Scientist: How does an antibody grip a largely helical surface crowded with carboxylates, interspersed with basic and nonpolar side chains? That is the problem posed by this site on MntR, an HTH-type transcriptional regulator from Bacillus anthracis.

The target is: MPTPSMEDYIEQIYLLIDEKGYARVSDIAEALSVHPSSVTKMVQKLDKDEYLIYEKYRGLVLTSKGKKIGERLVYRHELLEQFMRIIGVDESKIYNDVEGIEHHLSWEAIDRIGDLVQYFEQDEVRVETLRGVQKANEEKSN

The starting Fv is: VH: QVQLQESGPGLVKPSETLSLTCTVSGFVGEYFQIHWVRQAPGKGLEWLGVIKYTGDAAYNTPFTSRLTISVDTSKNQFSLKLSSVTAADTAVYYCARERGEAFRHWGQGTLVTVSS VL: EIVLTQSPDFQSVTPKEKVTITCRASQSVSLNLHWYQQKPDQSPKLLIKHYSTLLSGIPSRFSGSGSGTDFTLTINSLEAEDAATYYCQQHLFILRTFGQGTKLEIK

The two are predicted to dock like this:
């Protein structure tokens, strides 16, 4: 299983390829706010572990293993963002909150959150009821 | 890179069933939400429904009695069947992949004409 | 059902001008509004997600703003290639709705 740092790289590489059709070391470095030399070291590790194929001067390609995990990690991140929007977390905080927790949740917990998102999606009254509880609690605190 | 391709007959007779297939490539197909959207000639976009990786489908309200969306996961193929069609169902039909709650990838669309 | 009403339906525009397209929802959609561009005989293309987030590869002349019921797509210096139909789309619950579209043509 990849480490949290390896997951962040695989996820970001998958997103870059999905958006641009390719992923360059400089793009990855910018996206993760890390030095290009750190990206090169991690990409070599991911190549060794068969998540991608890295050829110097030719770029990188995700393997079937890397694509499968990348899809799963992007799904996890985006599901958690959707969950945060449903429960009413401010948009400006969502990215950082999801980044702070996503590596600490079991896949069982992610699946249950997916079920909960589906529950709220099926009937607009369910979100409205939740907002009512939140409003009442906010009034009590102030 | 994800690619979607719609296919099916371009002409369907009134009262028959419109049947389309969307073939998806560029991902392994385990975490998908695939939508169908149509556009009548000279008109706007109309959302028809969605199918999720769990196999669960949901349909736009006017279509709940006529529309079935399904998936063959072994082939990454998604099917749309719309029964009892009329001239009002003449449209370009698109499949689209949702990512981050928006329709990030679209097929080229296929025109289906309902005519005798 | 949430109805999205765009304004204007049609606009003839001159290159280099600022263009503003509005989308009004019949009830709050919070921040769950997206913008698409559709050129003639082409599939729609996602420009902006969650009212203001510009997709990678989309020119910086495009921007989005708003919240709740009132949203705006802005093209700060129109280029000829921007002639297209623009749609807003809400994604609050299972059901999705598109606006009727705004067609931009070059004078």

Colleague: Every structure and binding effect here is a computed prediction, not a measurement. Numbering runs sequentially along each chain, and each step builds on the best design so far, the parent.

Scientist: What comes of heavy-chain Arg97 to Trp with light-chain Phe93 to Glu?

Colleague: The pair is predicted to weaken binding greatly. In the parent, Arg97 forms a salt bridge with target Asp18, and Phe93 rests against target Glu124 and Val127. The variant has no reliable placement, so I can only infer harm from removing a charge pair, adding an acid near acids, or both.

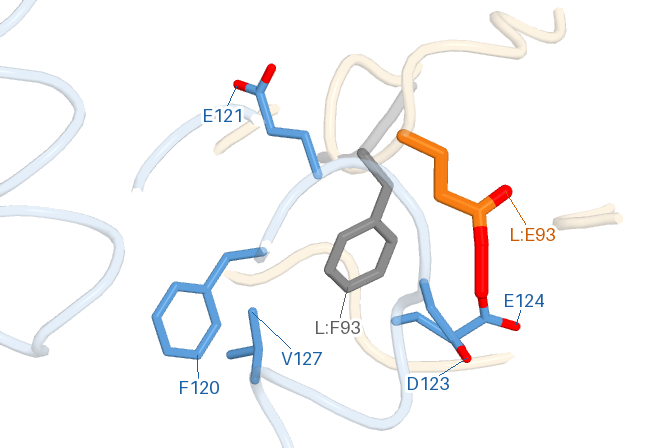
Light-chain Phe93 to Glu, old side chain gray and new orange, with target Glu124 and Val127 in blue. Dashes in these pictures mark polar contacts in a single prediction; the text follows the consensus of the predictions, so the two can differ.

Scientist: And heavy-chain Val28 to Leu with Gly100 to Ser?

Colleague: Predicted binding hardly changes, so the parent stays. Leu28 reaches target Lys68 and Glu71, and Ser100 adds a hydrogen bond to target Glu78. Packing lost elsewhere may offset these gains.

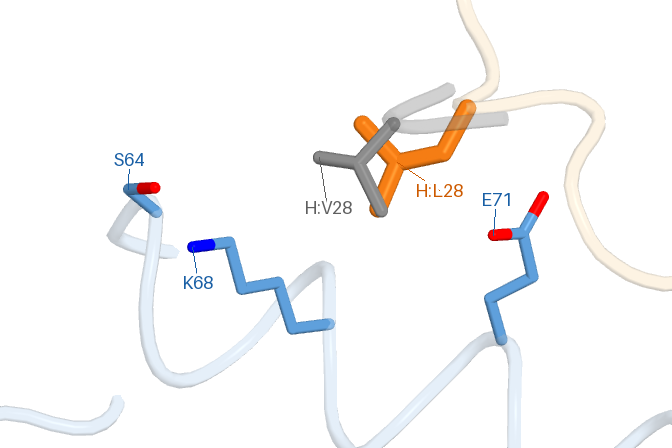
Heavy-chain Val28 to Leu, with target Lys68 and Glu71.

Scientist: What about heavy-chain Glu30 to Lys, Gly100 to Arg and His105 to Ser, plus light-chain Ser56 to Asn?

Colleague: They are predicted to weaken binding sharply. Arg100 pairs with target Glu78 and Asn56 bonds to target Glu19, but heavy-chain Arg97, Arg99 and Glu101 each lose a salt bridge. New positive charge may compete with the existing network.

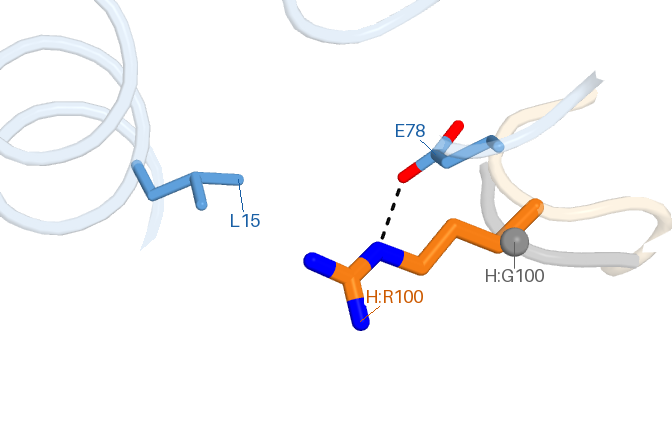
Heavy-chain Gly100 to Arg, with target Leu15 and Glu78.

Scientist: Suppose the heavy chain takes Phe27 to Arg, Arg99 to Tyr, Glu101 to Gln and Arg104 to Lys?

Colleague: Much weaker binding is predicted, and no dependable pose emerges. Gone are the ring against target Glu71 and the charges that pair with target Asp18, Glu19, Glu78 and Arg85 from heavy-chain positions 99 and 101. No single substitution can be blamed.

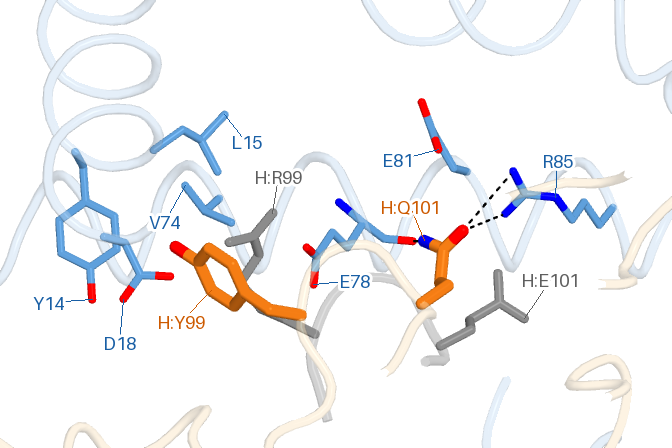
Heavy-chain Arg99 to Tyr and Glu101 to Gln, with target Asp18, Glu78 and Arg85.

Scientist: How do heavy-chain Val28 to Leu and Asp56 to Thr fare with light-chain Phe93 to Tyr and Ile94 to Thr?

Colleague: This step is predicted to weaken binding. Tyr93 and Thr94 add hydrogen bonds to the target backbone, while target Glu19 switches from heavy-chain Arg99 to Arg104. The contacts do not clearly explain the decline.

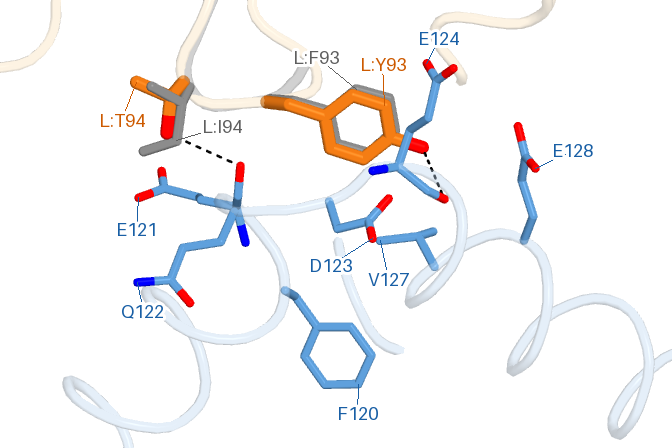
Light-chain Phe93 to Tyr and Ile94 to Thr, with target Glu121, Glu124 and Val127.

Scientist: And those same light-chain substitutions with heavy-chain Val28 to Ser and Tyr31 to His?

Colleague: Modelled binding stays level. His31 preserves the tyrosine's packing against target Glu71, Arg72 and Tyr75 and adds hydrogen bonding to Glu71. The light-chain pair seems tolerable in this company, but nothing is carried forward.

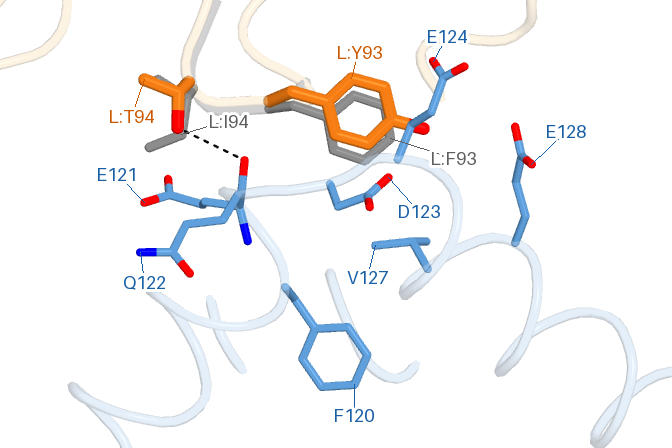
Light-chain Phe93 to Tyr and Ile94 to Thr, with target Glu121, Asp123 and Glu124.

Scientist: What follows from heavy-chain Val28 to Glu and Glu101 to Ser?

Colleague: Little change in binding is expected. Glu28 gains contacts with target Ser64, Lys67 and Lys68, while Ser101 gives up the salt bridge to target Arg85. Either the effects cancel or neither matters much.

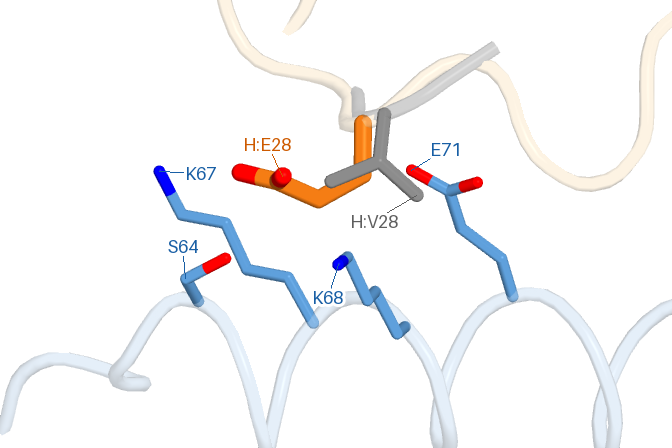
Heavy-chain Val28 to Glu, with target Ser64, Lys67 and Lys68.

Scientist: And heavy-chain Gly100 to Ser with Glu101 to Tyr?

Colleague: Together they are predicted to weaken binding severely. Ser100 adds a hydrogen bond to target Glu78, and Tyr101 lies against that residue instead of pairing with target Arg85. Heavy-chain Arg99 loses its bridges to target Glu19 and Glu78, perhaps through crowding.

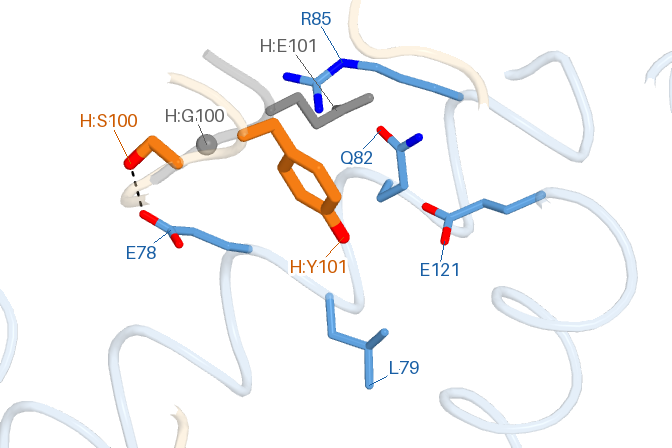
Heavy-chain Gly100 to Ser and Glu101 to Tyr, with target Glu78, Gln82 and Arg85.

Scientist: What about heavy-chain Gly100 to Lys with light-chain His50 to Trp?

Colleague: Binding is predicted to weaken greatly, with no trustworthy geometry. In the parent, the glycine backbone bonds to target Glu78 and the histidine meets target Arg85. Larger side chains may not fit there.

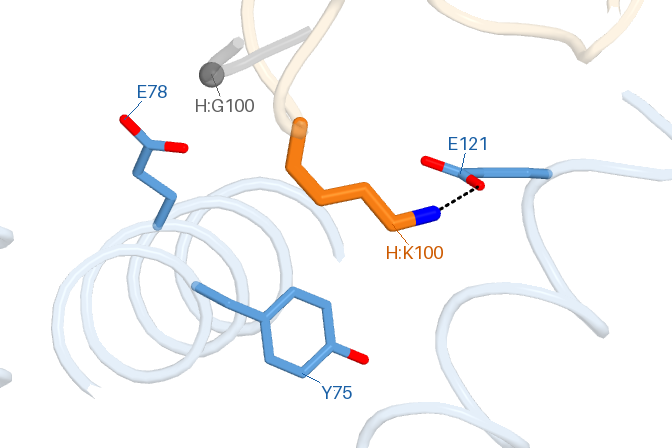
Heavy-chain Gly100 to Lys, the old binder overlaid on the new pose, with target Tyr75, Glu78 and Glu121.

Scientist: How about heavy-chain Tyr31 to Met and light-chain Leu31 to Met?

Colleague: The prediction is essentially unchanged, leaving the starting Fv as parent. The heavy-chain methionine still covers target Arg72 and Tyr75, suggesting that a ring is optional. The light-chain one keeps target Glu91 and adds Arg85.

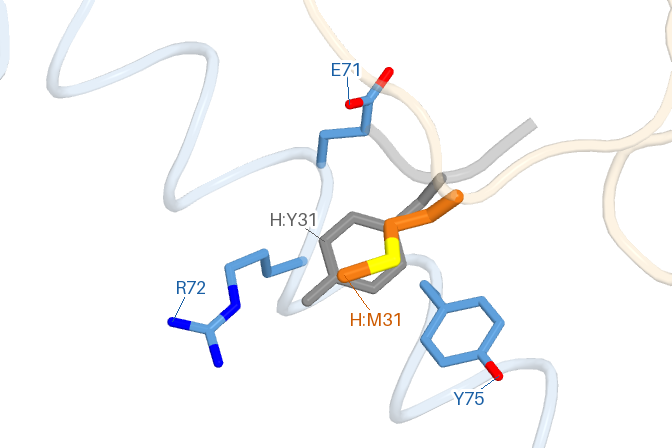
Heavy-chain Tyr31 to Met, with target Glu71, Arg72 and Tyr75.

Scientist: And heavy-chain Arg99 to Tyr with Glu101 to Tyr?

Colleague: This is predicted to strengthen binding slightly, and becomes the parent. Both positions trade salt bridges for packing: Tyr99 against target Leu15 and Val74, Tyr101 against target Glu78, Leu79 and Gln82. Burying nonpolar surface may repay the lost charge pairs.

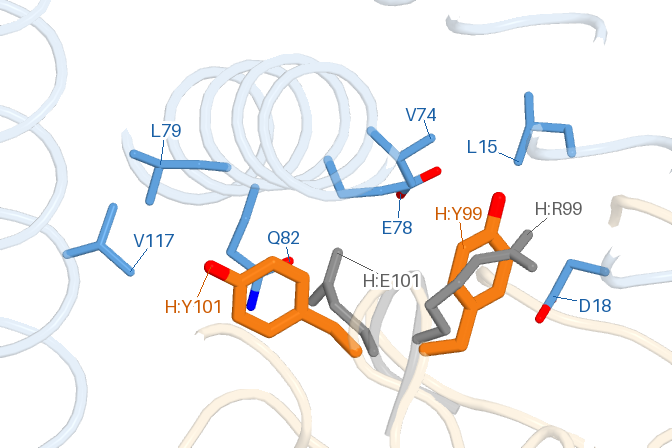
Heavy-chain Arg99 to Tyr and Glu101 to Tyr, with target Leu15, Val74, Leu79 and Gln82.

Scientist: What happens with heavy-chain Tyr31 to Leu plus light-chain Ser52 to Arg, Phe93 to Met and Ile94 to Trp?

Colleague: Predicted binding weakens sharply, and the pose shifts. Leu31 keeps the tyrosine's contacts and Arg52 reaches target Glu91. However, Met93 leaves target Glu121, Glu124 and Val127 for Gln122, and Trp94 loses the backbone bond to target Glu121. Displacing this light-chain loop is a plausible cause.

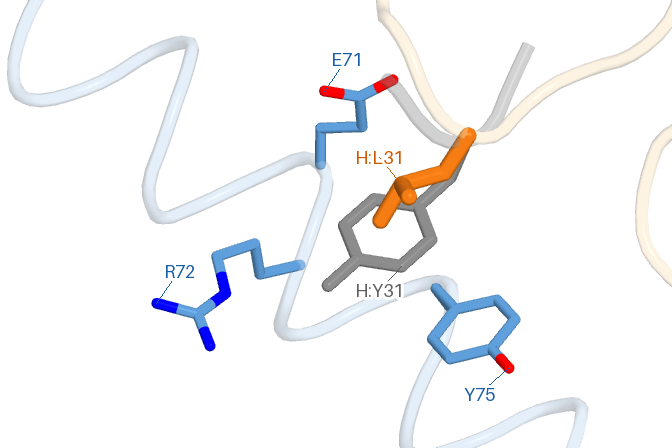
Heavy-chain Tyr31 to Leu, with target Glu71, Arg72 and Tyr75.

Scientist: And heavy-chain Tyr99 to Arg and Gly100 to Ser, with light-chain His91 to Ser and Ile94 to Thr?

Colleague: A slight strengthening is predicted, and all four carry forward. Arg99 exchanges nonpolar packing for bridges to target Asp18 and Glu78, and the Ser100 backbone bonds to that glutamate. Ser91 still only grazes target Gln82, and Thr94 retains the backbone bond. Heavy-chain Ser100 with Tyr101 fares badly in the starting Fv, so the light-chain context appears to matter, though the contacts do not show why.

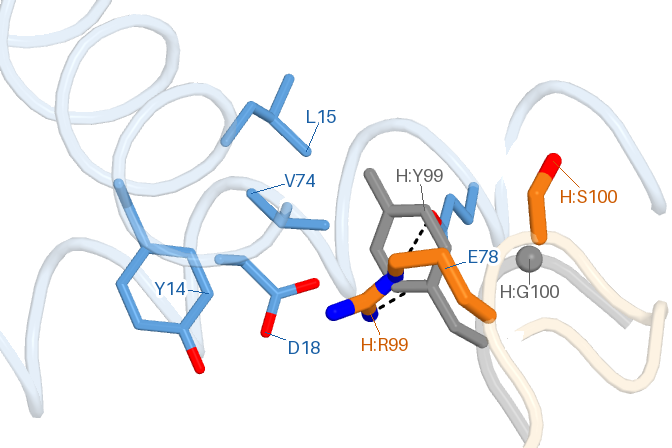
Heavy-chain Tyr99 to Arg and Gly100 to Ser, with target Asp18 and Glu78.

Scientist: What of heavy-chain Ser100 to His with light-chain Asn32 to Asp?

Colleague: They are predicted to weaken binding, so neither stays. Both keep their old contacts, while His100 adds a hydrogen bond to target Glu81 and Asp32 a salt bridge to target Arg85. Backbone bonds lost elsewhere, to target Glu71 and Glu124, may outweigh these.

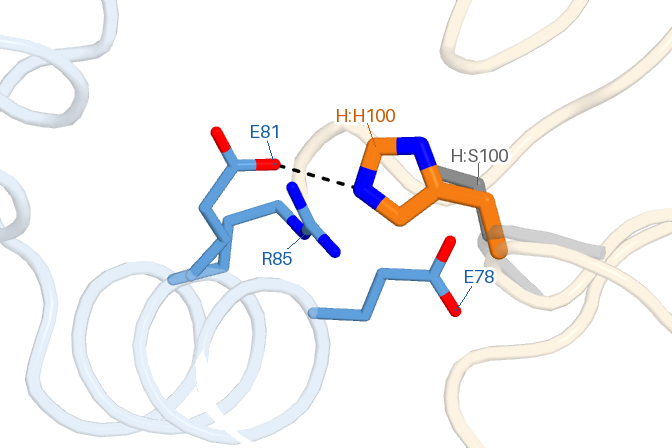
Heavy-chain Ser100 to His, with target Glu78, Glu81 and Arg85.

Scientist: And heavy-chain Phe32 to Val with light-chain Leu31 to Ser?

Colleague: The pair is predicted to strengthen binding and is kept. Ser31 stays against target Arg85 and Glu91 and hydrogen-bonds to the latter, which leucine's side chain cannot do. Val32 loses a backbone bond to target Glu71, while heavy-chain Phe27 moves from target Lys68 and Glu71 to Ile17, Asp18 and Leu62, plausibly a better seat for a nonpolar ring. Either substitution could be responsible.

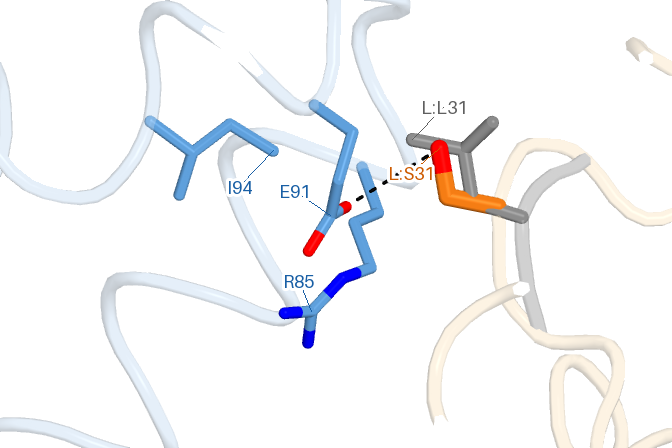
Light-chain Leu31 to Ser, with target Arg85 and Glu91.

Scientist: Which design comes out best overall?

Colleague: That one, predicted to bind far more strongly than the start. It carries heavy-chain Val32, Ser100 and Tyr101, and light-chain Ser31, Ser91 and Thr94.

Its sequence is: VH: QVQLQESGPGLVKPSETLSLTCTVSGFVGEYVQIHWVRQAPGKGLEWLGVIKYTGDAAYNTPFTSRLTISVDTSKNQFSLKLSSVTAADTAVYYCARERSYAFRHWGQGTLVTVSS VL: EIVLTQSPDFQSVTPKEKVTITCRASQSVSSNLHWYQQKPDQSPKLLIKHYSTLLSGIPSRFSGSGSGTDFTLTINSLEAEDAATYYCQQSLFTLRTFGQGTKLEIK

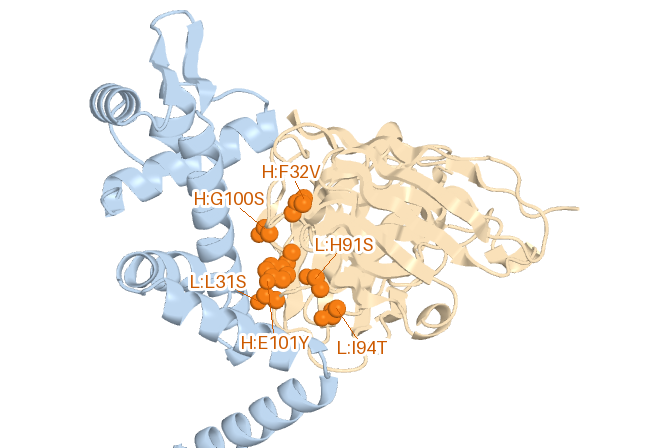
The final complex, target pale blue and binder pale orange, with side chains that differ from the start as orange spheres.

Scientist: So what does this target want from a binder?

Colleague: On the heavy chain, the predictions favor arginines at 97, 99 and 104 facing target Asp18, Glu78 and Glu19, although tyrosine at 99 can serve alongside Tyr101. They favor Phe27 against target Ile17 and Leu62, a side chain at 31 large enough to cover target Arg72 and Tyr75, and glycine or serine at 100.

On the light chain, they favor a small hydroxyl at 31 beside target Glu91, seen only with heavy-chain Val32. Position 93 suits an aromatic ring against target Glu124 and Val127, and 94 suits isoleucine or threonine, preserving the backbone bond to target Glu121.

They disfavor combinations with bulk at heavy-chain 100, an acid at light-chain 93, or tryptophan at heavy-chain 97 or light-chain 50 or 94. Extra polar contacts alone do not ensure stronger predicted binding, so each needs weighing against what it displaces.